User: The target is a DUF6894 family protein from Mesorhizobium sp. ES1-1: MARYYFDYFDSEDVPIPDTDGADLPSFHAAKNEAVKALSGLAGDIRLNGRHRVLQFTIRDDGGRELCLVSLQLEVQPL

The starting binder is an antibody Fv: VH: QVQLQESGPGLVKPSQTLSLTCTVSAYVVNIVYKWNWIRQHPGKGLEWIGYIRSERNPTYNPSLKSRVTISRDTSKNQFSLKLSSVTAADTAVYYCARQSINGSMDSWGQGTTLTVSS VL: DIQMTQSPSSLSASVGDRVTITCRASQNIRSLLAWYQQKPGKVPKPLIYSASRLQSGVPSRFSGSGSGTDFTLTISSLQPEDVATYFCHQAYDYPYTFGAGTKLELK

Backbone model:
């Protein structure tokens, strides 16, 4: 078990740092949780333009940024 | 669509411990959500009690911290509130609520009324 | 603690009126403010998150604005079903705090 922190970014909103964290069995589990969370949050979005980015930055307990998990939504005219 | 339901006693005597349970349907706890207890006093506004995100990391309103315990049972999709040494001032409607990552309480239980009476 | 001051505490308005309710935070909360509607005998219902974002399923006549310390909830054309008490809520710092509410009635 290790604690991971999931700092949230939405390109149309203010960033929201994770001050609590979550205890997870591995970094692989932390990445899977971030993907699951982004998929759920994307279902609630209204797109106000052509482009929106939802993102988690995963940090460890020492504050080191380990990876960035990103979901991008784009509507292109044809 | 998540649903929350509070359960517990409606009447508690002074100095006893209030124990409430919130059952969460259709959704498991994940890293996105914080699970809150909020109360509404008669003729007054809303007061935040605290939340839990993992079993080891509850966060409490400092005004209640000495008397409050929030816990989670992930196997039952439940989280609980214990409030010790209750007085008439603890008479309120108690809500459980899911907090989204944006900070808002996006789902509320129906509320349960607690009356503290001798 | 961050104090949330709502005004007015109550108001009466007619169907079709533009209604404005304000909320002031005692310190900068950026945009971490939400609005809730509580109809008589009902639980609070989310309306606005992040100061200006409309919650899913909320009619477009509701809007929110502001950042920092001064925030506004607007109903562009009041409907009879909007009779309720409206609360603001900050999730910027602990303890989370709510405004005392604004009771909205029909004339």

What does the site look like?

Advisor: The target presents loops carrying Glu12, Asp13, Ile16, Asp18 and Asp20, strands carrying Arg3, Phe6, Tyr8, Asp23 and Phe56, and a helical face including Glu33, Lys36, Ala37, Gly40 and Leu41. All structures and binding effects here are computed, not measured. Numbering runs sequentially along each chain, without an antibody scheme.

User: Heavy-chain Lys34 only grazes target Asp20. What does Lys34 to Arg do to binding?

Advisor: Nothing notable; predicted binding holds steady. Arginine forms a salt bridge with Asp20, but hydrophobic contacts elsewhere are both gained and lost, perhaps offsetting it. The starting design remains the incumbent, the best so far, on which each step builds.

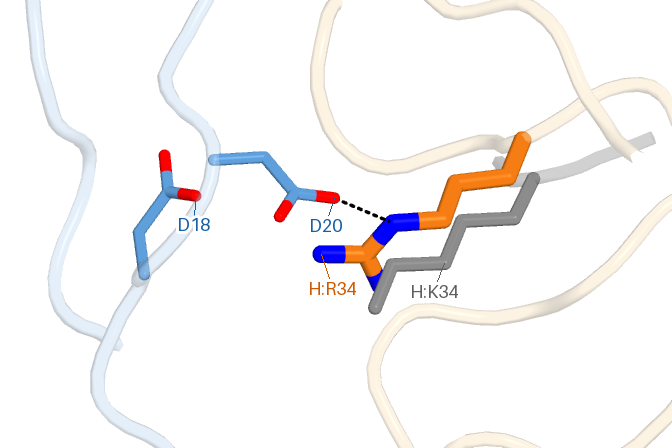
Heavy-chain Lys34 to Arg, with the old side chain gray, the new one orange, and target Asp18 and Asp20 blue. These views use one predicted model apiece and draw its polar contacts as dashes; the text follows the consensus of the predictions, so the two can differ.

User: Light-chain Arg53 salt-bridges target Glu12 and hydrogen-bonds to its backbone, near target Arg52. True or false: Arg53 to Asn changes binding very little.

Advisor: True, as predicted. Asparagine only brushes target Asp13 and Arg52. Losing the attraction to Glu12 may be balanced by relief from Arg52's like charge. Arginine stays.

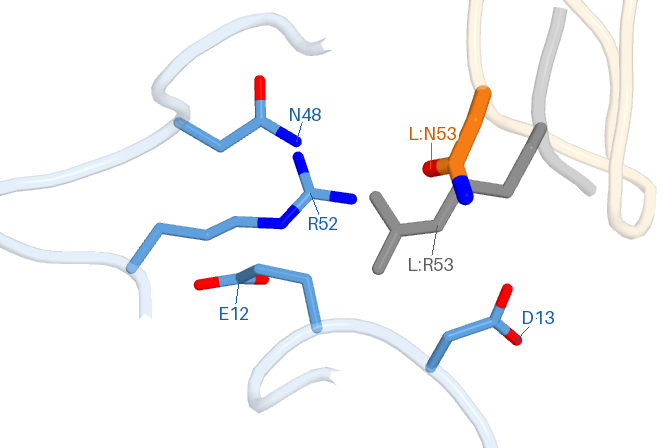
Light-chain Arg53 to Asn, with target Glu12, Asp13, Asn48 and Arg52.

User: Heavy-chain Ile31 rests against target Phe6, Glu33 and Ala37. Does Ile31 to Thr do anything to binding at all?

Advisor: Yes, it weakens predicted binding, so isoleucine stays. The variant cannot be placed reliably, leaving its contacts unknown. Threonine may be too small and polar for this patch.

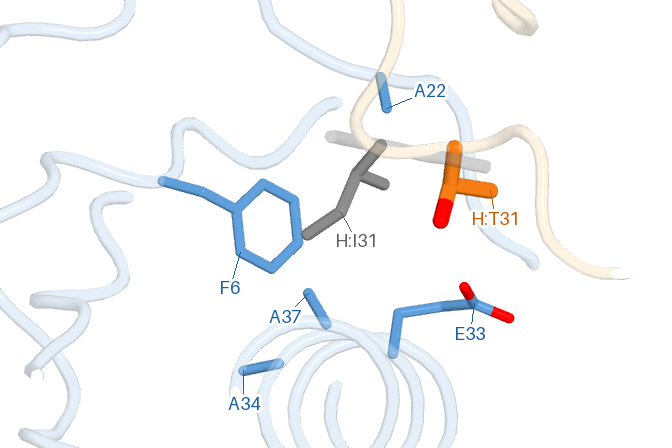
Heavy-chain Ile31 to Thr, overlaid on the earlier pose, with target Phe6, Glu33 and Ala37.

User: Heavy-chain Ile101 lies against target Tyr8 and Leu41. With Ile101 to Asn, is binding increased, decreased or unchanged?

Advisor: Decreased, in the prediction, and the substitution is dropped. The modelled arrangement is too uncertain to read contacts from, but a polar amide probably suits these hydrophobic neighbours poorly.

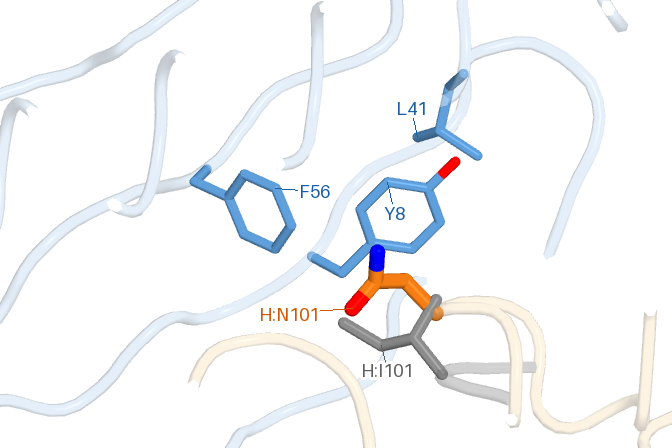
Heavy-chain Ile101 to Asn, with target Tyr8, Leu41 and Phe56.

User: Light-chain Tyr94 lightly touches target Thr19 and Asp20. What does Tyr94 to Arg do?

Advisor: It strengthens predicted binding and joins the incumbent. Arginine makes a salt bridge with Asp20, so the gain likely comes from turning a marginal contact into a charge pair.

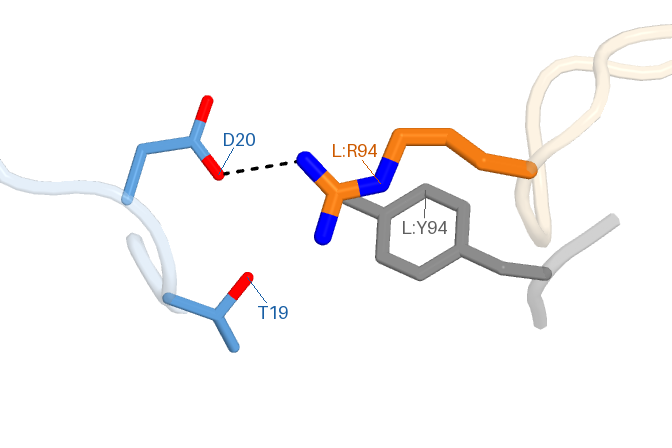
Light-chain Tyr94 to Arg, with target Thr19 and Asp20.

User: In this incumbent, heavy-chain Ile31 leans on target Glu33. True or false: Ile31 to Lys makes little difference.

Advisor: False; predicted binding deteriorates sharply, and isoleucine stays. No trustworthy pose emerges, so there is no evidence that lysine pairs with Glu33. Together with the threonine result, this suggests the position needs a nonpolar side chain despite the nearby acid.

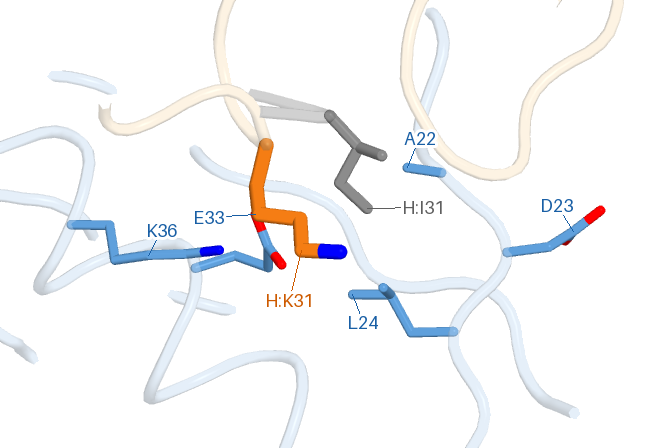
Heavy-chain Ile31 to Lys, overlaid on the earlier pose, with target Ala22, Leu24, Glu33 and Lys36.

User: Heavy-chain Asn57 skims target Arg3, Gly21, Ala22 and Asp23. Does Asn57 to Ser do anything?

Advisor: Not really; it is predicted to be neutral and is not kept. Serine hydrogen-bonds to Arg3, but exchanging one small polar group for another apparently adds little.

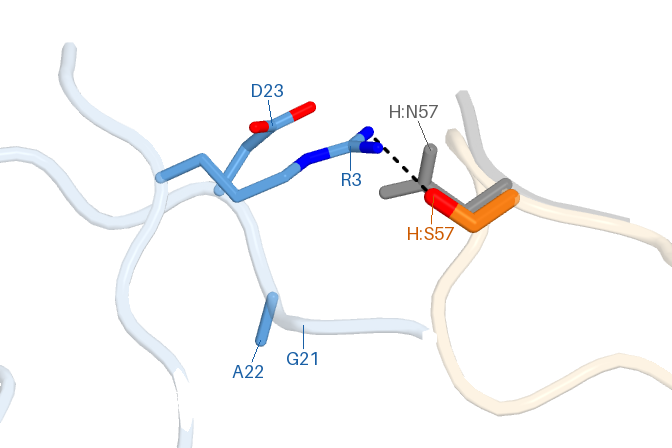
Heavy-chain Asn57 to Ser, with target Arg3, Gly21, Ala22 and Asp23.

User: Heavy-chain Arg53 forms a salt bridge with target Asp18. Classify the effect of Arg53 to Gln on binding.

Advisor: Predicted binding is decreased, so arginine stays. Glutamine loses the bridge and merely grazes target Asp20. Heavy-chain Arg56 picks up target Asp18 and the Gly21 backbone, and heavy-chain Tyr33 hydrogen-bonds to target Asp44. These apparently cannot replace a positive charge at position 53.

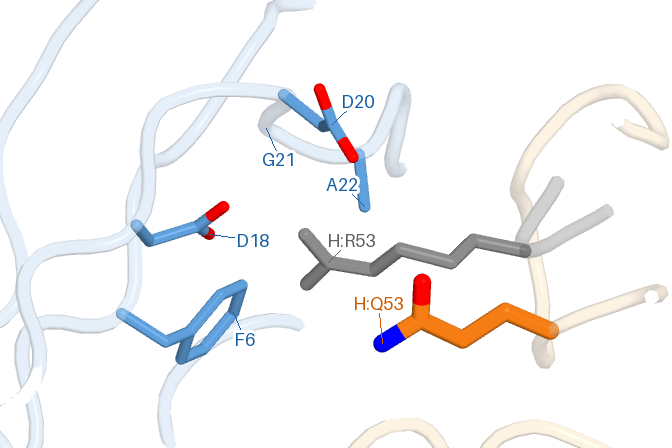
Heavy-chain Arg53 to Gln, with target Phe6, Asp18, Asp20 and Gly21.

User: Heavy-chain Arg56 has faint contact with target Met1 and Asp23. What does Arg56 to Lys do?

Advisor: Computed binding holds steady, and the incumbent stands. Lysine makes no lasting target contact, but there is probably little to lose here.

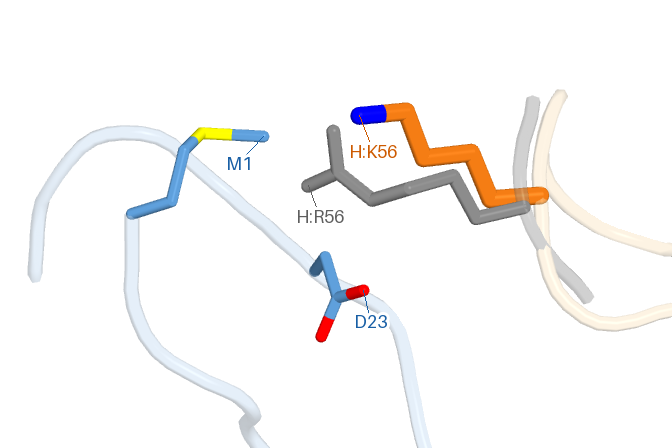
Heavy-chain Arg56 to Lys, with target Met1 and Asp23.

User: Heavy-chain Val29 has no consistent contact with the target. True or false: Val29 to Thr changes binding very little.

Advisor: False; predicted binding improves, and Thr29 is carried forward. Threonine has no consistent contact either, although heavy-chain Arg53 gains a hydrogen bond to the backbone of target Gly21. The effect may be indirect; the local contacts do not explain it.

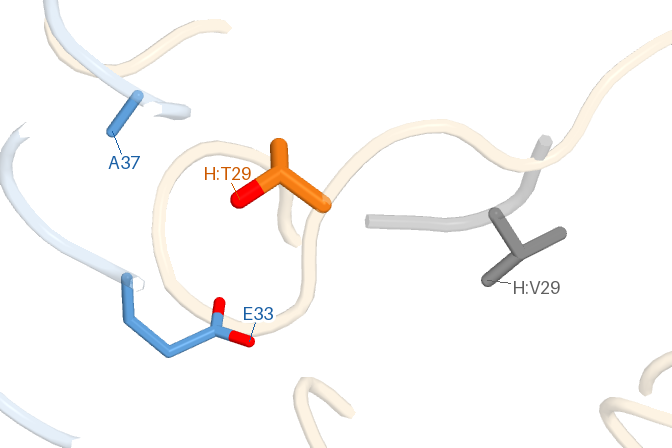
Heavy-chain Val29 to Thr, the old binder overlaid on the new pose, with target Glu33 and Ala37.

User: Light-chain Leu32 sits against target Val14 and Ile16. Does Leu32 to Arg affect binding at all?

Advisor: Not really; the prediction is neutral, and leucine stays. Arginine still lies against Ile16, though not Val14, so its aliphatic stem may stand in for leucine.

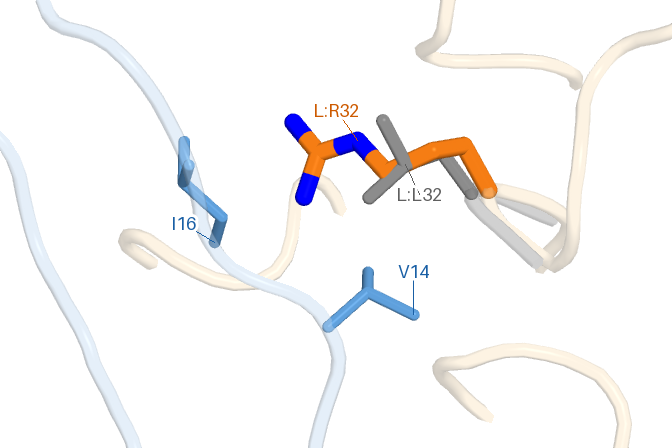
Light-chain Leu32 to Arg, with target Val14 and Ile16.

User: Light-chain Arg94 pairs with target Asp20. Does Arg94 to Glu leave binding increased, decreased or unchanged?

Advisor: Greatly decreased, by prediction, so arginine stays. Glutamate puts a negative charge beside Asp20, and light-chain Leu32 loses its contact with target Val14. Arginine outperforms tyrosine while glutamate falls far behind arginine, which points to charge as the deciding property.

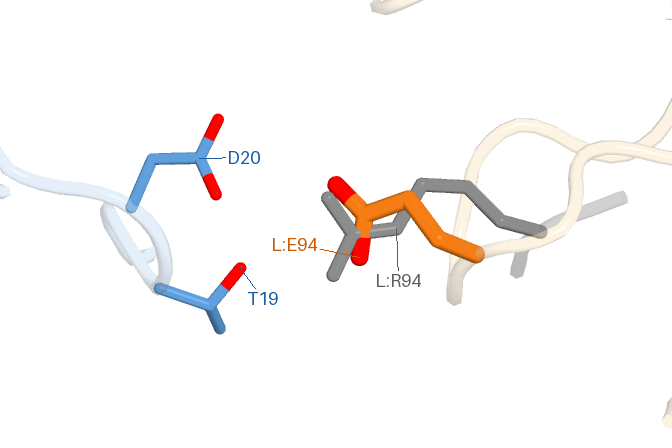
Light-chain Arg94 to Glu, with target Thr19 and Asp20.

User: Heavy-chain Arg56 now just brushes target Asp23. What does Arg56 to His do?

Advisor: Nothing notable in the prediction, and the incumbent is unchanged. Like lysine, histidine finds no stable target contact, suggesting that this position contributes little.

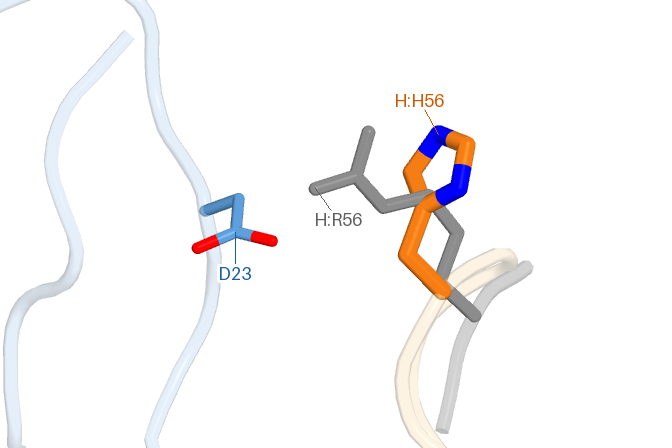
Heavy-chain Arg56 to His, with target Asp23.

User: Heavy-chain Asn102 scarcely reaches target Asp13 and Ile16. True or false: Asn102 to Arg leaves binding much the same.

Advisor: False; modelled binding improves, and this step gives a new incumbent. Arginine lies along target Asp13, Val14 and Ile16, salt-bridging Asp13 and hydrogen-bonding to the Val14 backbone. Its length and charge both seem to suit this acidic loop. Elsewhere, heavy-chain Asn57 and Thr59 gain hydrogen bonds to target Arg3 and Asp20 respectively, and light-chain Arg53 pairs with target Asp13.

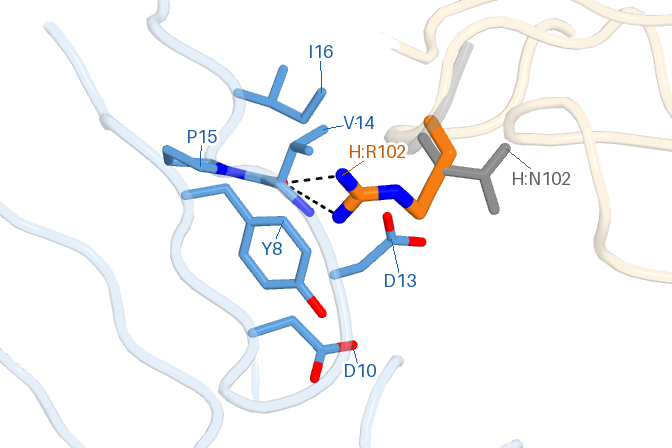
Heavy-chain Asn102 to Arg, with target Asp10, Asp13, Val14 and Ile16.

User: Heavy-chain Asn30 makes glancing contact with target Glu33. Classify the effect of Asn30 to Leu.

Advisor: Predicted binding is increased, and Leu30 is kept. Leucine settles against target Lys36, Ala37 and Gly40, where the small alanine and glycine probably leave room for a nonpolar side chain on the helix. Its neighbours shift too: heavy-chain Thr29 gains a backbone hydrogen bond to target Lys36, while heavy-chain Ile31 and Val32 exchange some packing partners.

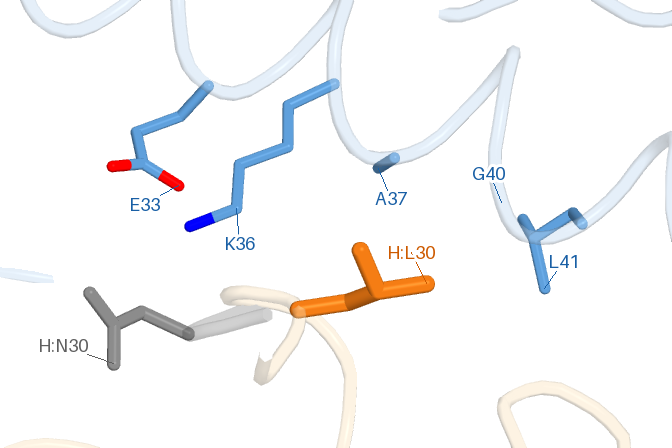
Heavy-chain Asn30 to Leu, with target Glu33, Lys36, Ala37 and Gly40.

User: Heavy-chain Ile101 now nestles among target Tyr8, Leu41 and Phe56. What does Ile101 to Met do?

Advisor: It weakens predicted binding, so isoleucine stays. Methionine touches the same residues, but light-chain Leu32 loses target Ile16, and light-chain Ser50 loses its hydrogen bond to target Asp13. Since asparagine also fares worse, isoleucine's branched shape may matter alongside its hydrophobicity.

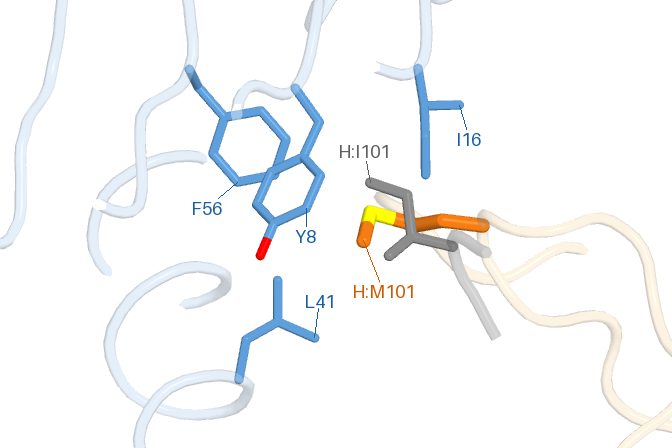
Heavy-chain Ile101 to Met, with target Tyr8, Ile16, Leu41 and Phe56.

User: Heavy-chain Asn57 is loosely in touch with target Arg3 and Asp23. Does Asn57 to Glu do anything?

Advisor: Yes, it is predicted to weaken binding and is dropped. Glutamate salt-bridges Arg3 but also sits near Asp23, and heavy-chain Thr29 loses its backbone bond to target Lys36. Repulsion from Asp23 may outweigh the new pair, a cost that uncharged serine avoids.

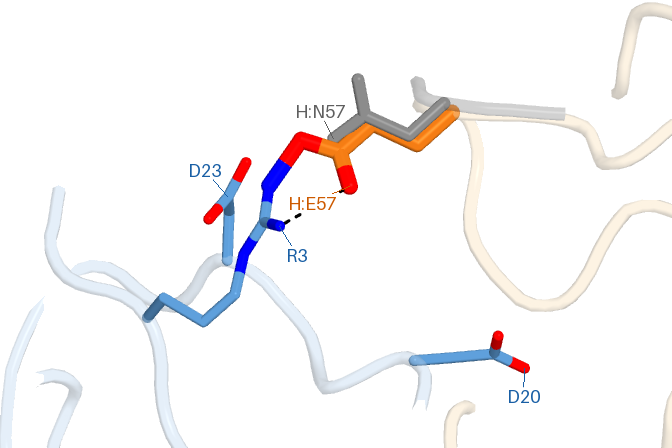
Heavy-chain Asn57 to Glu, with target Arg3, Asp20 and Asp23.

User: Which design comes out best?

Advisor: The one carrying light-chain Tyr94 to Arg and heavy-chain Val29 to Thr, Asn30 to Leu and Asn102 to Arg. Its predicted binding is far better than the starting design's, and its interface is modelled with confidence.

Its sequence is: VH: QVQLQESGPGLVKPSQTLSLTCTVSAYVTLIVYKWNWIRQHPGKGLEWIGYIRSERNPTYNPSLKSRVTISRDTSKNQFSLKLSSVTAADTAVYYCARQSIRGSMDSWGQGTTLTVSS VL: DIQMTQSPSSLSASVGDRVTITCRASQNIRSLLAWYQQKPGKVPKPLIYSASRLQSGVPSRFSGSGSGTDFTLTISSLQPEDVATYFCHQAYDRPYTFGAGTKLELK

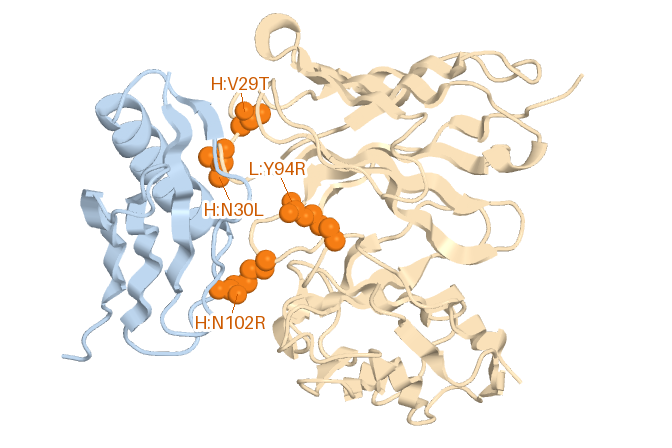
The final complex, with the target pale blue, the binder pale orange and the substituted side chains as orange spheres.

User: What does this target want from a binder?

Advisor: The predictions favor positive charge facing the acidic loop: light-chain Arg94 at target Asp20, heavy-chain Arg53 at target Asp18, and heavy-chain Arg102 at target Asp13. They also favor nonpolar heavy-chain side chains against the helix and strands: Leu30 over target Lys36, Ala37 and Gly40, Ile31 by target Ala22 and Glu33, and Ile101 among target Tyr8, Leu41 and Phe56. Threonine is preferred to valine at heavy-chain 29, for unclear reasons.

A new salt bridge does not guarantee a predicted gain, as heavy-chain 34 and 57 show. Light-chain 32 and 53 tolerate the substitutions tried, as does heavy-chain 56, although its arginine pairs with target Asp23 in the final model. The predictions argue against acidic side chains near target Asp20 or Asp23, removing the charge at heavy-chain 53, polar replacements at heavy-chain 31 or 101, and even methionine at heavy-chain 101.